Fitting an antibody to the 10 kDa chaperonin

This site on the 10 kDa chaperonin poses a mixed chemical problem: nonpolar isoleucines and polar backbone groups lie beside a lysine-rich tail, and one antibody Fv must accommodate them all. Every structure and binding effect here is computed, not measured.

Target: MNIEPIGERVLITPIIQQSKTAGGIYIPSSAKEERNEGIVAAIGTGNNNTALPINIGDHIIYADCKIEEFTYSNQNYIMLNFKDVIAKITKKT

Starting antibody: VH: EVKLLESGPGLVAPSESLSITCTISGFSLTENSVSWIRQPPGKGLEWLGVIWGDGDTNFNSLFKSRLSITRDNSKSQVFLEMDSLQTDDTAMYYCAKGASSGPILYWGQGTSVTVSS VL: EIVMTQSPKFMSTSIGDRVNITCKATQNVKNYVTWYQQKPGQSPQALIFLADIRLTGVPARFTGSGSGTDFTLTINNVKSEDLADYFCLQTESEEYTFGSGTKLEIK

Structure prediction before any mutation:
């Protein structure tokens, strides 16, 4: 992929939801909760003096904010500003 | 810059225990995972286990009874211990940084362990 | 345990060729597949994570594709420095599993 965020922008991919529960019960799309979460795919260069304190592959939560959504090569992406990243989930769920 | 460096005994007698230290820099052990992987000579990669930022662990079920993964956050070190080594445990042993979403993205150089009488 | 079946085990190719290496998972692993290159005498290096995201510094001739159970690493315009073993890894489940590996040789 050749998407390089500029400045303090962060590119993320949405978390892919399972269609069934652990017990095999199908979860319809209408019951799935859209969460402000994603996995960091690319990181901007930051400001002139400080790299952004985030890493490729981090699982993050972002604020309810204006985002840019798009599809590239059949993968959904979200571009947002680092200021709207509110937390990093430190354990795979 | 993310760095991981393994340090181990090199040679271990059969039935003895293995201890390997992974010293890390450039990331926080409390915010990232560290996995252990081994590679027998001329063979593929075997994932052994992981320690997560909260200190929880998961292990490969084939090795679970013989493995322990611990850490010392203040020294930036992760420890692999394996009991009852046999000659087929001869391998290159690696520690590697996982992203919080799971993917393993940065590897140490590895340390060679030979199990021989 | 999710088994990752990698093919081919061995491939001999010419400079400039296109190479496809596949991994098949026994269960749905979503896009949680990472591809590695291991040059002789070196530790593995990640090329592509989340099935299709190329890491910084990895040449554009390396591409990843697939989701669910079927994944492909493609090397376009093979170069002599691409001589290596290649592995996939799934990280969707609690127990991570590597593919068995593909040895790429250059004629």
């Amino acid at each position: 992929m050749n998407i390089e965020p500029i400045g303090e922008r962060v590119l993320i991919t949405p978390i892919i939801q399972q269609s069934k529960t652990a017990g095999g019960i199908y979860i319809p799309s209408s019951a799935k909760e859209e969460r402000n979460e994603g996995i960091v795919a690319a990181i901007g260069t930051g400001n002139n003096n400080t790299a952004l304190p985030i890493n490729i592959g981090d699982h993050i939560i972002y604020a309810d904010c204006k985002i840019e959504e798009f599809t590239y090569s059949n993968q959904n992406y979200i571009m947002l500003n680092f200021k709207d990243v509110i937390a990093k989930i430190t354990k795979k769920t | 810059e993310v760095k991981l460096l393994e340090s181990g005994p090199g040679l271990v007698a059969p039935s003895e225990s293995l201890s390997i230290t992974c010293t890390i820099s450039g990331f926080s052990l409390t915010e990232n995972s560290v996995s252990w992987i081994r590679q027998p000579p001329g063979k593929g990669l075997e994932w052994l286990g992981v320690i997560w930022g909260d200190g929880d662990t998961n292990f490969n079920s084939l090795f679970k009874s013989r493995l322990s993964i611990t850490r010392d956050n203040s020294k930036s070190q992760v420890f692999l211990e394996m009991d009852s080594l046999q000659t087929d445990d001869t391998a290159m042993y690696y520690c590697a940084k996982g992203a919080s979403s799971g993917p393993i993205l940065y590897w140490g150089q590895g340390t060679s362990v030979t199990v021989s009488s | 345990e999710i088994v990752m079946t990698q093919s081919p085990k061995f491939m001999s190719t010419s400079i400039g060729d296109r190479v496809n290496i596949t991994c098949k998972a026994t269960q749905n692993v979503k896009n949680y597949v990472t591809w590695y290159q291991q040059k002789p005498g070196q530790s593995p290096q990640a090329l592509i994570f989340l099935a299709d995201i190329r890491l910084t510094g990895v040449p554009a001739r390396f591409t990843g594709s697939g989701s669910g159970t079927d994944f492909t690493l493609t090397i376009n315009n093979v170069k002599s420095e691409d001589l290596a073993d290649y592995f996939c890894l799934q990280t969707e489940s609690e127990e991570y599993t590597f593919g068995s590996g593909t040895k790429l040789e250059i004629k």

Numbering is sequential along each chain. Antibody residues are marked heavy or light, and all others are the target's. Each variant is compared with the reference, the best design so far.

1. Problem: Light Y96 rests against target K92. Does light Y96V leave binding intact? Solution: No, predicted binding falls. Valine meets T93 instead, and the antibody shifts, trading salt bridges to K88 and K91 for bridges to K92. The short side chain probably cannot replace the ring's packing against lysine.

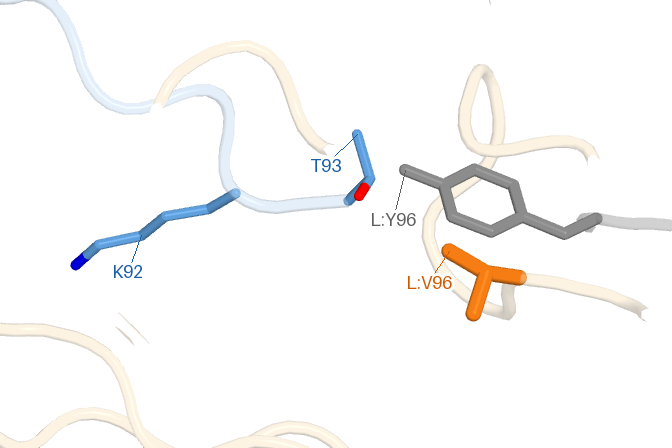
Light Y96V near target K92 and T93, with the old side chain gray, the new one orange and target residues blue. The close-ups each come from a single predicted structure, whose polar contacts are dashed; some don't hold up in repeat predictions, and the text doesn't count them.

2. Problem: Heavy S100 hydrogen-bonds to the backbone of target H59, I89 and K92 and contacts T90, while light R54 grazes M1 and N2. Are heavy S100L and light R54W worth making? Solution: Probably not; binding is predicted to fall sharply. No reliable pose emerges. Leucine may crowd a snug polar site, although either mutation could be responsible.

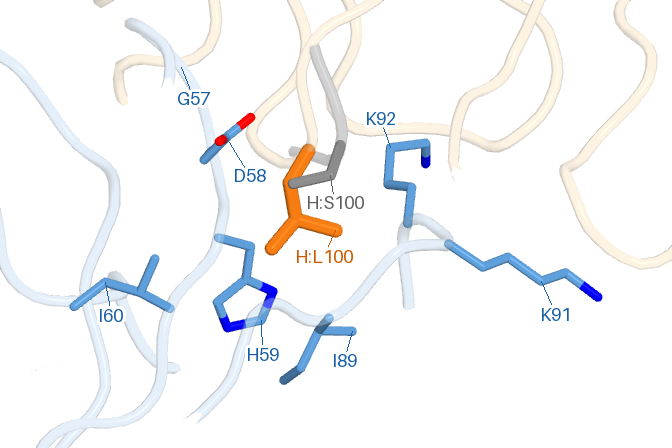
Heavy S100L overlaid on the reference pose, near target H59, I89 and K92.

3. Problem: Heavy E31, in CDR-H1, forms a salt bridge with target K88 and contacts T90. Does heavy E31Q weaken or strengthen binding? Solution: It greatly strengthens predicted binding, and this variant becomes the reference. Heavy Q31 hydrogen-bonds to K88 through its backbone, and heavy N32 also gains a bond to K88. As the pose shifts, heavy D54 and heavy D56 leave K91 for K92. Giving up one salt bridge apparently permits a better overall fit to the tail.

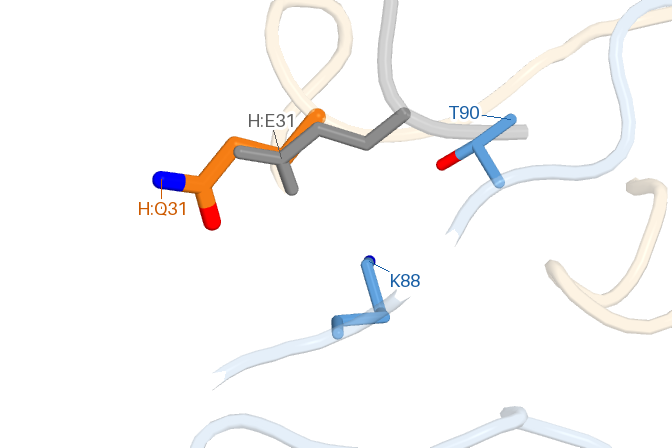
Heavy E31Q with target K88 and T90.

4. Problem: Light T56 brushes target M1 and A41, and the backbone of light T91 hydrogen-bonds to K91. What happens to binding with light T56Y and light T91S? Solution: It is predicted to drop steeply. The complex cannot be modelled with confidence. Tyrosine's bulk or the loss of a loop-supporting methyl group could be the cause.

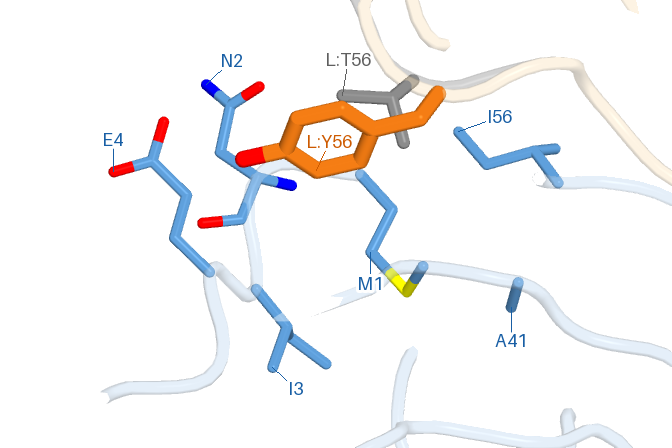
Light T56Y overlaid on the reference pose, near target M1, A41 and I56.

5. Problem: Heavy S33, in CDR-H1, has no lasting target contact. How does heavy S33D affect recognition? Solution: Predicted recognition is essentially the same, so the reference stays. Aspartate also makes no stable contact, which may explain the tolerance, although light E92 loses a salt bridge to K91.

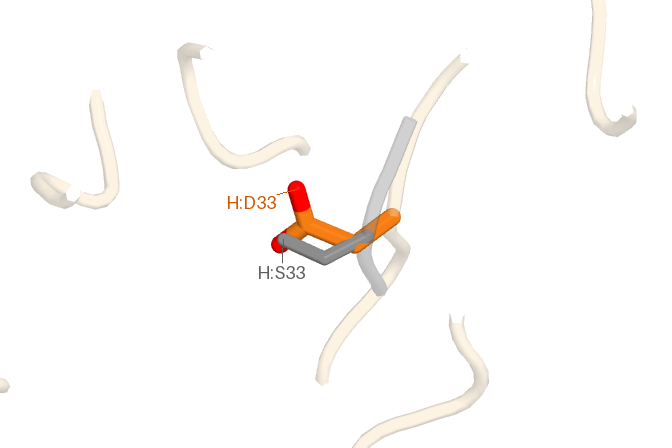
Heavy S33D, with no target residue close enough to draw.

6. Problem: In CDR-H3, heavy G102 grazes target K91 and heavy Y106 grazes I56. Do heavy G102F and heavy Y106K leave binding intact? Solution: No, they severely impair predicted binding. No dependable pose is found. Replacing flexible glycine or removing the tyrosine ring might distort the loop, but the effects cannot be separated.

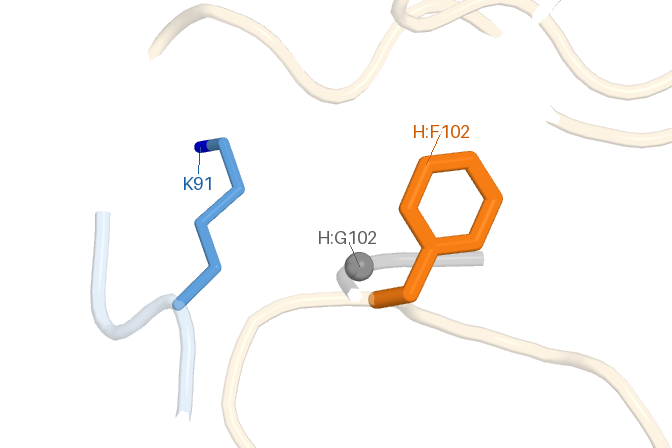
Heavy G102F overlaid on the reference pose, near target K91.

7. Problem: Heavy S101 hydrogen-bonds to the backbone of target G57 through both its hydroxyl and its own backbone. Is heavy S101T worthwhile? Solution: Probably not; a large loss of binding is predicted. The pose becomes uncertain. Threonine keeps the hydroxyl, so the likely trouble is a lack of room for its extra methyl group.

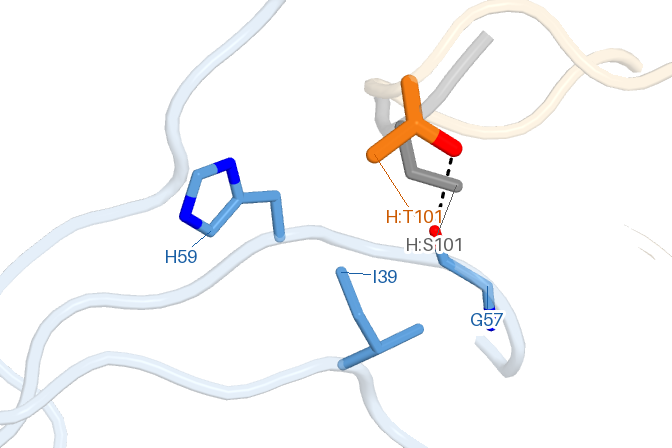
Heavy S101T with target I39, G57 and H59.

8. Problem: Heavy N58 skims target T93, and light Y32 lies against K91. Do heavy N58D and light Y32D weaken or strengthen binding? Solution: They weaken predicted binding. Heavy D58 makes no lasting contact. Light D32 forms a salt bridge with K91, while light E92 loses its backbone bond to that lysine. The charge pair may not repay the lost ring packing, though both mutations could contribute.

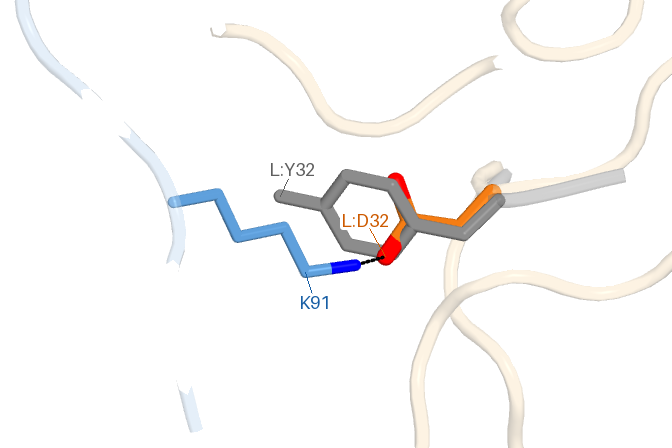
Light Y32D with target K91.

9. Problem: Light Y32, in CDR-L1, flanks target K91. What happens to binding in the light Y32F variant? Solution: It is predicted to fall a long way. The ring still meets K91, but heavy N32 loses its bond to K88 and heavy S100 its packing against T90. The hydroxyl seems to matter, though the local contacts do not explain why.

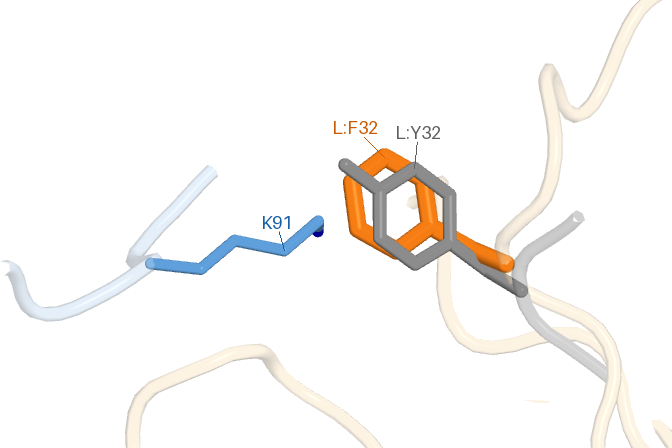
Light Y32F with target K91.

10. Problem: Heavy L105 sits against target I56, and light I53 against I39. How do heavy L105R and light I53P affect recognition? Solution: Predicted recognition suffers badly. No convincing pose remains. Arginine brings charge to a nonpolar contact and proline may bend CDR-L2, so either could be at fault.

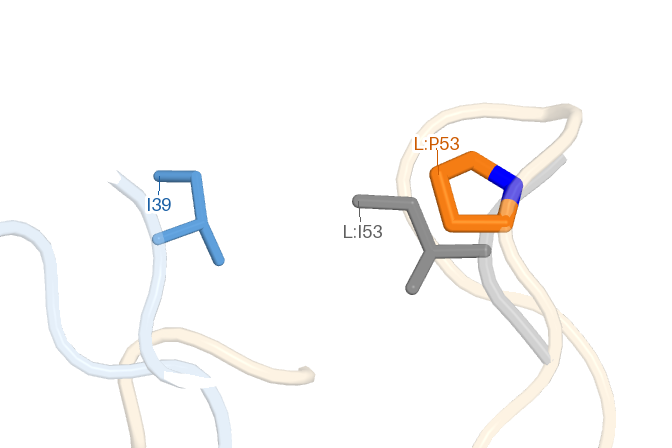
Light I53P overlaid on the reference pose, near target I39.

11. Problem: Light F49, in the framework, covers target I39 and G57. Does light F49Y leave binding intact? Solution: Yes, predicted binding is essentially untouched, and the reference stays. Tyrosine keeps both contacts, suggesting that the ring is what counts. Elsewhere, light S93 gains a backbone bond to T93 as light T91 loses one to K91.

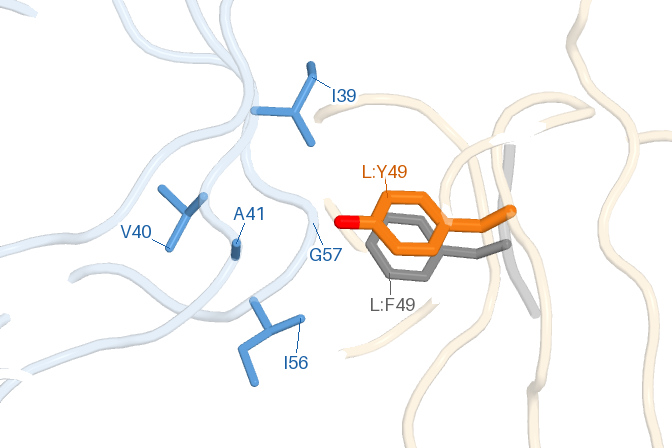
Light F49Y with target I39, I56 and G57.

12. Problem: Heavy Y106 only brushes target I56. Is heavy Y106I worth making? Solution: Probably not; binding is predicted to fall greatly. Isoleucine finds no stable contact, the pose shifts, and heavy D54 and heavy D56 lose their salt bridges to K92. Tyrosine may act indirectly, by supporting CDR-H3.

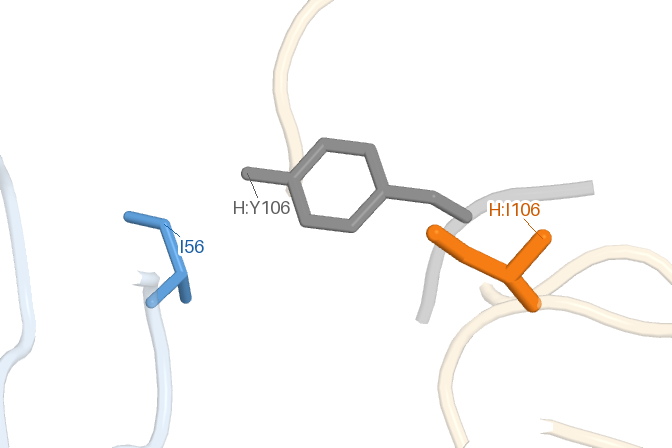
Heavy Y106I with target I56.

13. Problem: Heavy S101 holds the backbone of target G57. Does heavy S101D weaken or strengthen binding? Solution: It sharply weakens predicted binding. Aspartate turns to H59, touching it and forming a hydrogen bond, while heavy D56 releases K92 and heavy L105 releases I56. As with threonine, a side chain larger than serine seems to fit poorly.

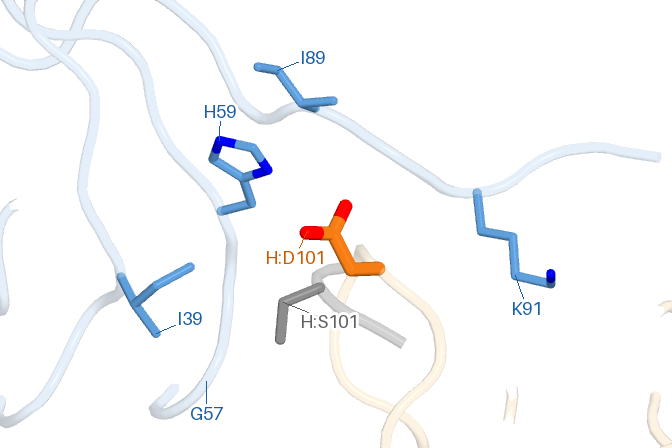
Heavy S101D with target I39, G57 and H59.

14. Problem: Neither heavy S33 nor heavy P103 consistently touches the target. What happens to binding with heavy S33D and heavy P103S? Solution: It is predicted to rise, and this variant becomes the reference. Neither new residue makes a lasting contact. Light T56 settles against A41, and heavy N32 loses its bond to K88. Since heavy S33D alone is neutral, heavy P103S or the pairing probably supplies the gain, perhaps by relaxing CDR-H3.

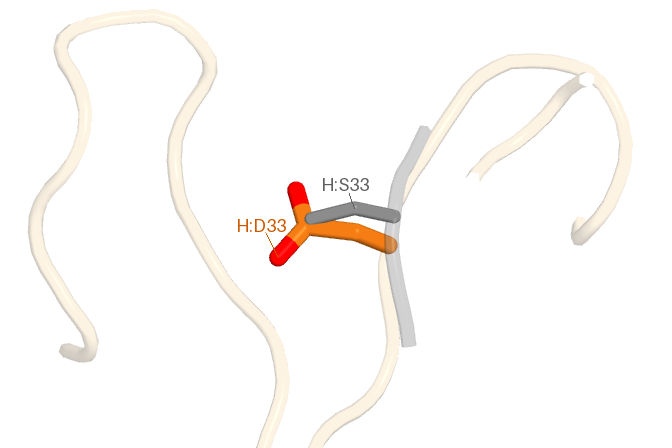
Heavy S33D, with no target residue within drawing range.

15. Problem: Light F49 covers target I39 and G57, while light R54 hydrogen-bonds to S73 and Q75 and leans on the latter. How do light F49V and light R54Q affect recognition? Solution: Predicted recognition suffers greatly. Valine only grazes I39, and glutamine scarcely reaches T13 and Q75. The heavy chain gains bonds to N55 and I56 but loses contacts with K88 and K92. Either shorter side chain may loosen the light chain's hold.

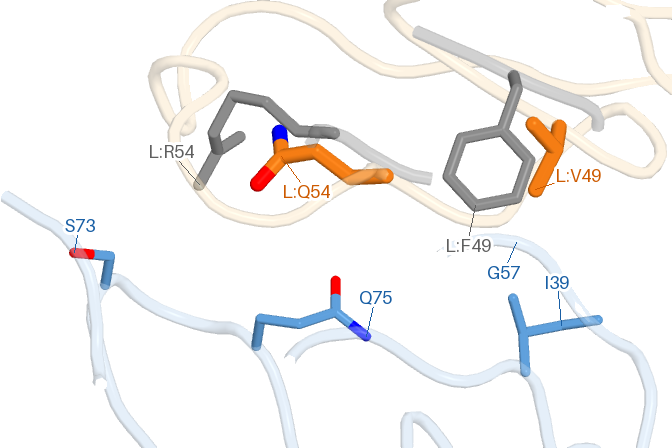
Light R54Q and light F49V with target I39, G57, S73 and Q75.

The best design is variant 14, which carries heavy E31Q, heavy S33D and heavy P103S. Its interface is confidently modelled, and its predicted binding is far better than that of the starting antibody.

Final antibody: VH: EVKLLESGPGLVAPSESLSITCTISGFSLTQNDVSWIRQPPGKGLEWLGVIWGDGDTNFNSLFKSRLSITRDNSKSQVFLEMDSLQTDDTAMYYCAKGASSGSILYWGQGTSVTVSS VL: EIVMTQSPKFMSTSIGDRVNITCKATQNVKNYVTWYQQKPGQSPQALIFLADIRLTGVPARFTGSGSGTDFTLTINNVKSEDLADYFCLQTESEEYTFGSGTKLEIK

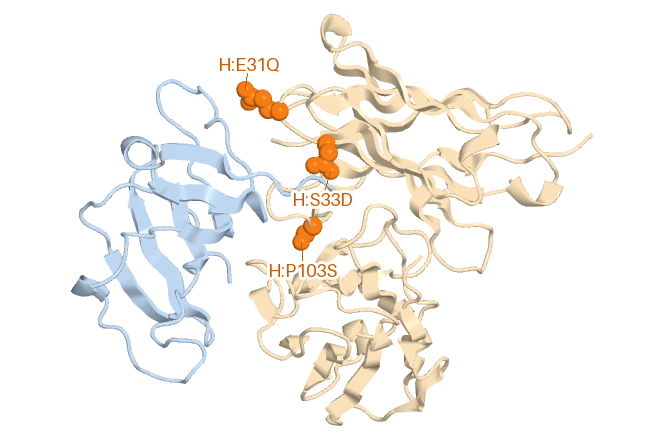
The final complex, with the target pale blue, the antibody pale orange and side chains that differ from the start as orange spheres.

The predictions favor small polar side chains against the target's backbone: serine at heavy 101 for G57, and probably at heavy 100 for H59 and I89. Around I39 and I56 they favor nonpolar cover, with phenylalanine or tyrosine at light 49 alongside light L50, light I53 and heavy L105. Light R54 extends the interface to S73 and Q75.

Along the tail, they favor neutral glutamine at heavy 31 near K88, tyrosine at light 32 against K91, and heavy W52, heavy D54 and heavy D56 around K92. Tyrosines at heavy 106 and light 96 appear worth keeping, as does serine at heavy 103 paired with aspartate at heavy 33. The predictions argue against enlarging the contact serines, replacing these aromatic rings with smaller side chains, or assuming that another salt bridge to a lysine will help.